# Substitutions in a nanobody against a Haloarcula vallismortis Hth protein

Our starting design was a nanobody that lay across a helix and a neighboring loop of its target, the Hth domain-containing protein of Haloarcula vallismortis, or possibly one domain of it.

The starting nanobody: QVQLVESGGGLVQAGGSLRLSCAASGATISSYIMTWFRQAPGKEREFVAAVFKLSGGTTYLPSVKGRFTISRDNAKNTVYLQMSSLKPEDTAVYYCGGSRRYDYLEVDGVDYWGQGTQVTVSS

The target: MDTRNSHMGDRVRDESTGQFVEKHPPEEFVDAIQDLGGSAGTSEIADAVGAEYDAAYKKLRNLADAGQVEKQKVANANLWRLAGENSDE

Every structure and binding outcome here came from computation, not experiment. Numbering runs sequentially along each chain, with no antibody scheme.

Let's begin at CDR2, where binder residues F52 to S55 met the acidic helix carrying target E27, E28, D31 and D35. From CDR3, Y102 and Y104 reached the same helix. Binder L105 and the framework residues F47, L61, P62 and S63 covered the target loop from V12 to V21. This design was our first reference, meaning the best design so far, from which each variant was made and against which it was judged.

## Y to L at position 102

Binder Y102 rested against target E28, D31, A32 and V49 and hydrogen-bonded to D31. Changing it to L was computed to be unfavorable. No reliable pose emerged, but leucine probably could not cover the helix as a broad, flat ring did.

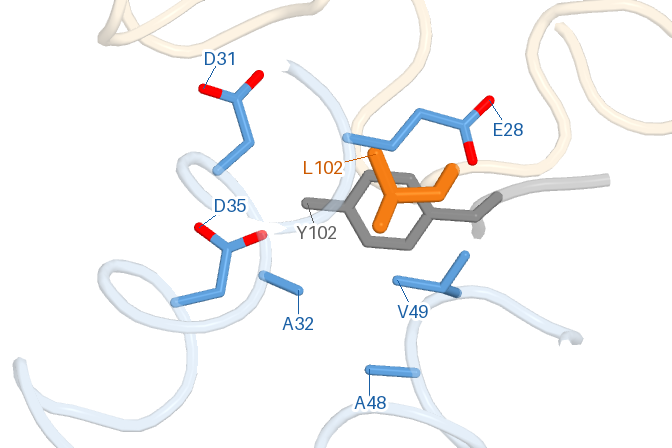
Y to L at position 102, with the old side chain gray, the new one orange, and target residues including E28, D31 and V49 blue. Dashes in these pictures mark polar contacts in a single prediction; a bond that most other predictions lack is treated as absent in the text.

## L to G at position 105

Over on the loop, this substitution removed a side chain that touched target V12 and V21. The predicted effect was strongly negative, and the binder could not be placed with confidence. Glycine presumably left the valines uncovered and may also have loosened CDR3.

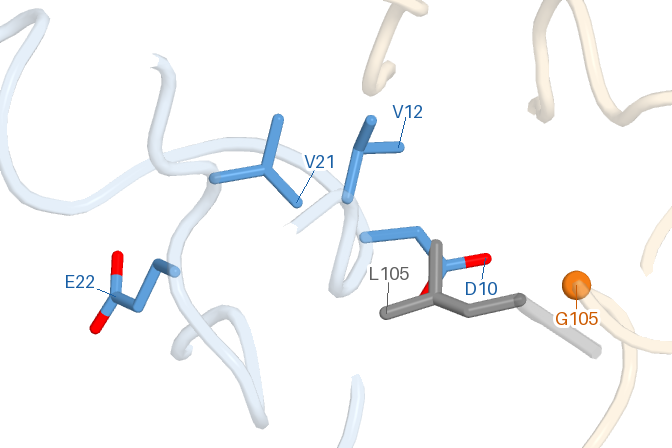
L to G at position 105, beside target V12 and V21.

## F to Y at position 52 and K to Y at position 53

Binder F52 lay against target P25, E27, E28 and D31, while K53 formed a salt bridge with target D35. Tyrosine at both positions was computed to be highly unfavorable. Without a dependable pose, we could suspect a crowded hydroxyl at 52 or the lost charge at 53, but could not separate them.

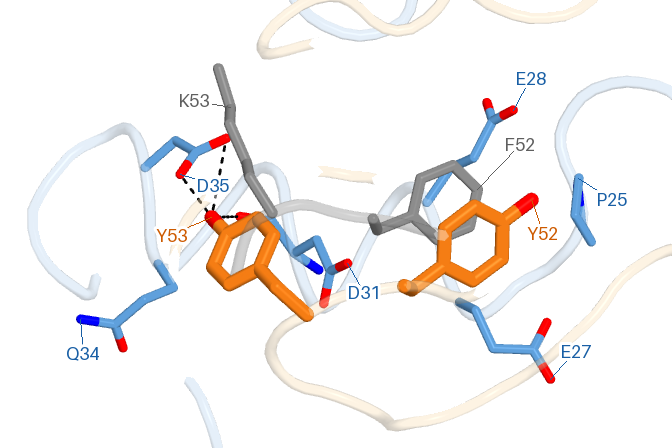
F to Y at position 52 and K to Y at position 53, near target P25, D31 and D35.

## Y to N at position 102 and Y to H at position 104

Here both CDR3 tyrosines shrank: Y102, which spanned target E28, D31, A32 and V49, and Y104, which hydrogen-bonded to target E28. The pair had a large negative predicted effect and gave no trustworthy structure. The shorter polar side chains may have fallen short of the helix.

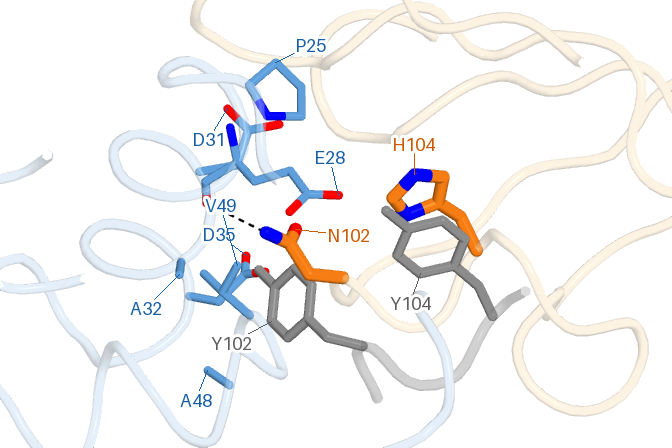
Y to N at position 102 and Y to H at position 104, with target E28, D31 and V49.

## F to I at position 52

This variant exchanged the ring over target P25, E27, E28 and D31 for a branched hydrophobic side chain. Its predicted effect was negative, and its placement uncertain. Hydrophobicity alone was apparently not enough, which suggested that shape mattered too.

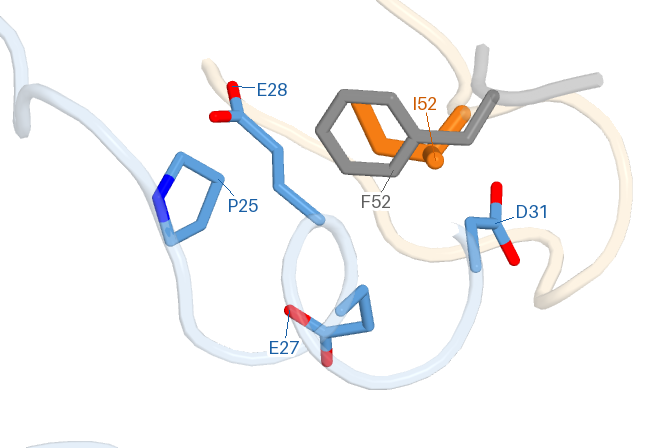
F to I at position 52, facing target P25, E27, E28 and D31.

## F to P at position 52 and L to Q at position 105

Two patches changed together, with proline replacing the ring at the start of the target helix and glutamine replacing the leucine on target V12 and V21. The combination was computed to be very unfavorable, with no convincing pose. Proline might have distorted CDR2, although neither substitution was isolated.

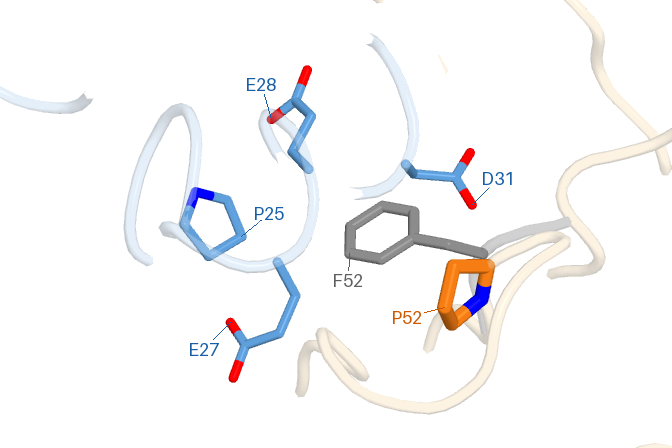
F to P at position 52, laid onto the earlier design's pose beside target P25, E27, E28 and D31.

## F to H at position 52

What about a different ring against target P25, E27, E28 and D31? For histidine, the predicted effect was strongly negative. The complex could not be modelled reliably, but a smaller, polar ring was probably a poor partner for the proline and the carbon portions of those acidic side chains.

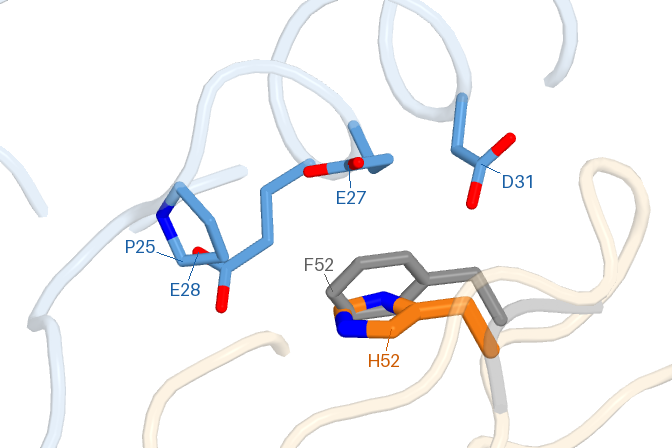
F to H at position 52, among target P25, E27, E28 and D31.

## T to N at position 59

Farther along CDR2, T59 leaned on target P25. Asparagine there was computed to be favorable. It kept the P25 contact and added a hydrogen bond to the backbone of target E22, probably because its amide reached farther than the threonine hydroxyl. This variant became the reference, carrying N59 forward.

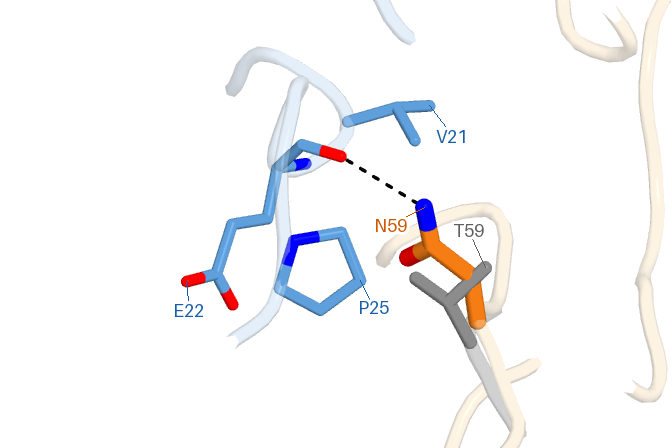
T to N at position 59, with target V21, E22 and P25.

## F to R at position 52 and N to T at position 59

Arginine replaced the ring on target P25 and the acidic helix, while N59, bonded to the target E22 backbone, reverted to threonine. Together they were computed to be highly unfavorable, and no credible pose resulted. The reversion undid an earlier gain, and a complementary charge at 52 may have been no substitute for ring packing.

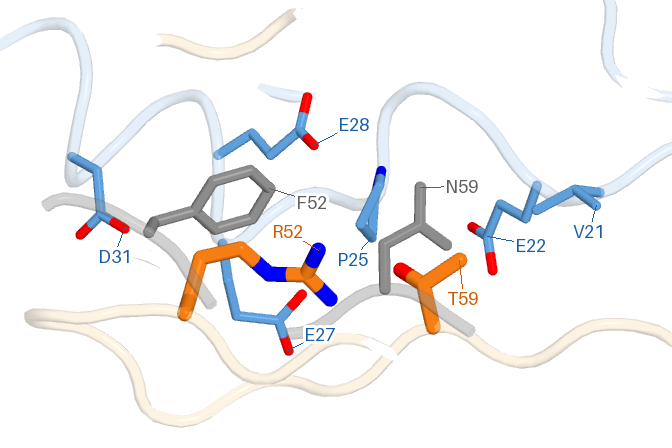
F to R at position 52 and N to T at position 59, near target E22, P25, E28 and D31.

## K to Y at position 53 and Y to K at position 102

In the reference, binder K53 paired with target D35, and Y102 covered the helix, hydrogen-bonding to target D31 and the A32 backbone. Swapping their residue types had a large negative predicted effect.

Y53 made a hydrogen bond to target D35 in place of the salt bridge. K102 turned toward target V49, G50 and the D47 backbone, and binder Y104 lost its bond to target E28. Those new contacts apparently did not repay what was lost along the acidic helix.

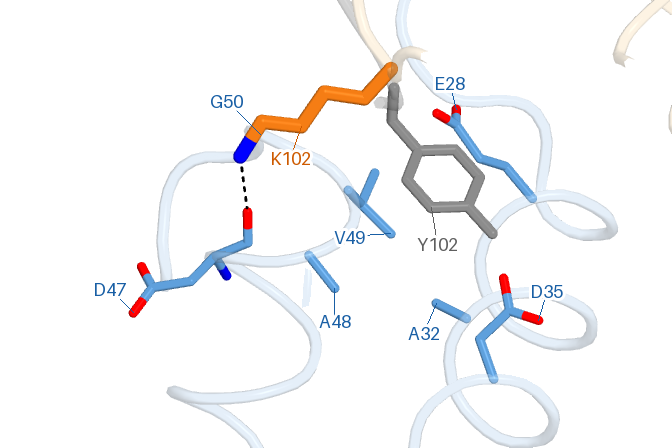
Y to K at position 102, with target A32, D47, V49 and G50.

## S to T at position 55 and Y to F at position 102

Binder S55 touched target V30 and made hydrogen bonds with E27, D31 and Q34, while Y102 bonded to target D31 and A32. Introducing threonine and phenylalanine was computed to be roughly neutral, so the reference stayed.

T55 retained only the V30 contact. F102 kept the ring packing without the hydrogen bonds, and binder Y104 lost its bond to target E28. Since so much polar contact disappeared at little predicted cost, the ring at 102 probably mattered more than its hydroxyl.

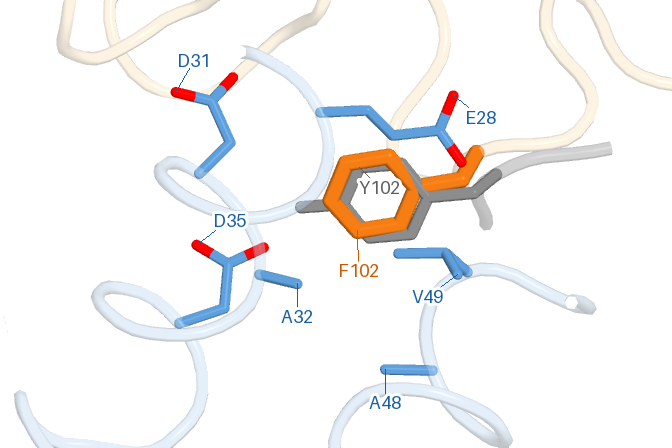
Y to F at position 102, against target E28, D31, A32 and V49.

## N to L at position 59 and L to F at position 105

Leucine replaced the amide bonded to the target E22 backbone, and phenylalanine replaced L105, which in this reference touched target V21 and K23. The predicted effect was sharply negative.

L59 sat against target V21 and P25 with no hydrogen bond, and F105 shifted to target V12. Along the helix, binder K53 and S55 gained packing, while Y102 traded its bond to target D31 for one to D35. Either the missing amide or the bulkier ring could have been responsible.

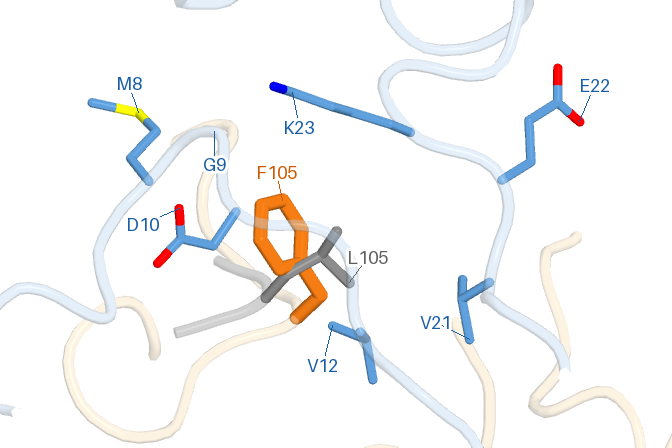
L to F at position 105, near target V12, V21 and K23.

## L to Q at position 105 and E to Y at position 106

Now consider two neighbors: binder L105, on target V21 and K23, and E106, which had no consistent partner. Changing them to glutamine and tyrosine was computed to be favorable.

Q105 lay against target V12 and V21 and hydrogen-bonded to the backbone of E22 and K23. Y106 settled onto target H7, D10 and V12, bonding to the D10 backbone and to K23. Binder Y104 gained packing on target E28, and binder R101 came against target R4 despite their like charges.

Glutamine seemed to combine packing with backbone recognition, while tyrosine covered more loop and removed a negative charge near an acidic target. The credit belonged to the pair, and both joined N59 in the new reference.

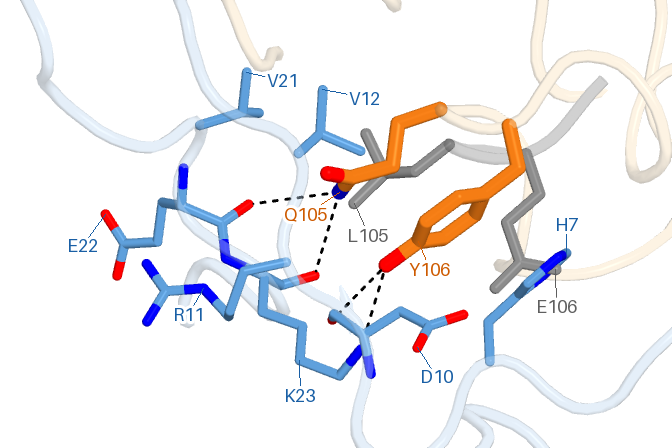
L to Q at position 105 and E to Y at position 106, with target H7, D10, V12, E22 and K23.

## Y to N at position 104 and D to N at position 108

Binder Y104 touched and hydrogen-bonded to target E28, while D108 lay against target R4 and bonded to H7. With asparagine at both, the predicted effect was strongly negative. N104 only grazed target V12 and K23, and N108 made no lasting contact. Binder R101, Q105 and Y106 also lost packing, suggesting that the disturbance spread through CDR3.

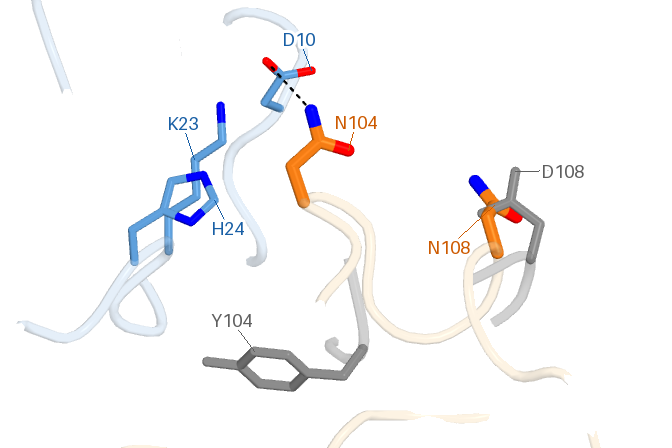
Y to N at position 104 and D to N at position 108, with the old binder laid onto the new pose near target D10, K23 and H24.

## G to S at position 57

Binder G57 merely brushed target E27. Giving it a serine side chain was computed to be very unfavorable. S57 pressed against E27, but binder S55 lost its backbone bond to target Q34, and Y106 its bond to target K23. The CDR2 turn may have needed glycine's small size or flexibility.

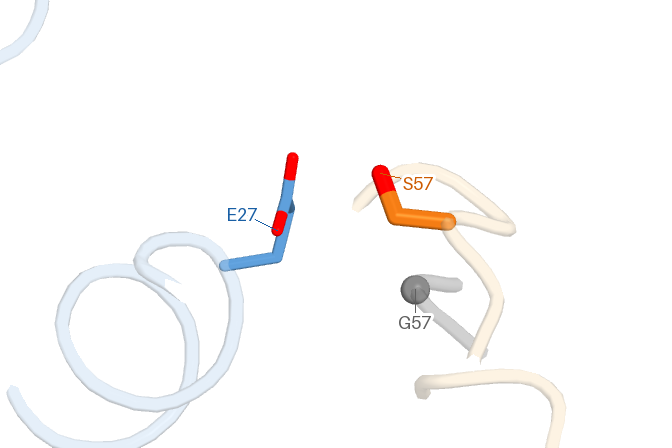
G to S at position 57, beside target E27.

## D to W at position 111

This substitution put tryptophan where binder D111 formed a salt bridge with target R4. A large negative effect was predicted, and the pose was left in doubt. Losing the charge pair, adding bulk, or both could explain it.

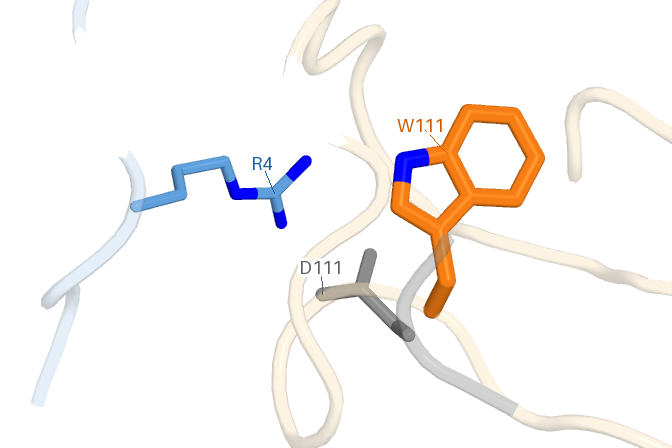
D to W at position 111, laid onto the earlier design's pose near target R4.

## F to K at position 52

Back in CDR2, lysine replaced the ring contacting target P25, E27, E28 and D31. The variant was computed to be highly unfavorable and yielded no reliable arrangement. Acidic as this patch was, it seemed to prefer a flat nonpolar surface to a flexible positive side chain.

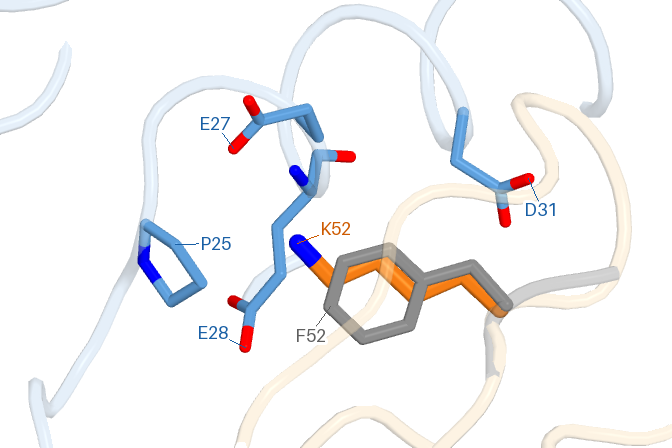
F to K at position 52, laid onto the earlier design's pose with target P25, E27, E28 and D31.

## Y to E at position 104 and Y to F at position 106

Binder Y104 engaged target E28, while Y106 covered target H7, D10 and V12 and bonded to D10 and K23. The predicted effect of glutamate and phenylalanine was strongly negative. With no dependable structure, we could not distinguish repulsion between binder E104 and target E28 from loss of the ring at 104 or the hydroxyl at 106.

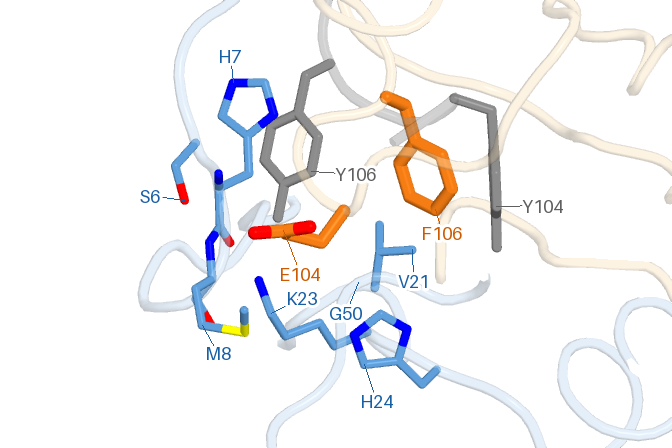
Y to E at position 104 and Y to F at position 106, laid onto the earlier design's pose near target H7, V21 and K23.

## What the predictions favored

The best design overall combined T to N at position 59, L to Q at position 105 and E to Y at position 106. It was computed to be far more favorable than the start, with moderate confidence in its modelled interface.

Its sequence: QVQLVESGGGLVQAGGSLRLSCAASGATISSYIMTWFRQAPGKEREFVAAVFKLSGGTNYLPSVKGRFTISRDNAKNTVYLQMSSLKPEDTAVYYCGGSRRYDYQYVDGVDYWGQGTQVTVSS

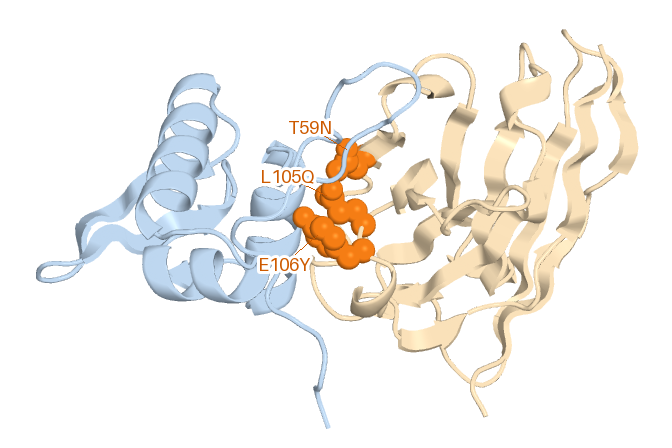
The whole final complex, with the target pale blue, the binder pale orange and the side chains that differ from the start as orange spheres.

So what did this target want from a binder? On its acidic helix, the predictions favored aromatic packing: phenylalanine at binder position 52, tyrosine or perhaps phenylalanine at 102, and probably tyrosine at 104. Binder K53 supplied a salt bridge to target D35, though neither it nor Y104 was changed alone.

Along the target's loop, where the framework contacts went untested, the predictions favored amides at 59 and 105 that could reach the backbone, with tyrosine at 106 accompanying Q105. They also favored keeping glycine at 57 and aspartate at 111, opposite target R4.

The changes to avoid, by these predictions, were trading the helix-facing rings for aliphatic, small polar or charged residues, stripping the side chain from 105, and adding bulk at 57 or 111.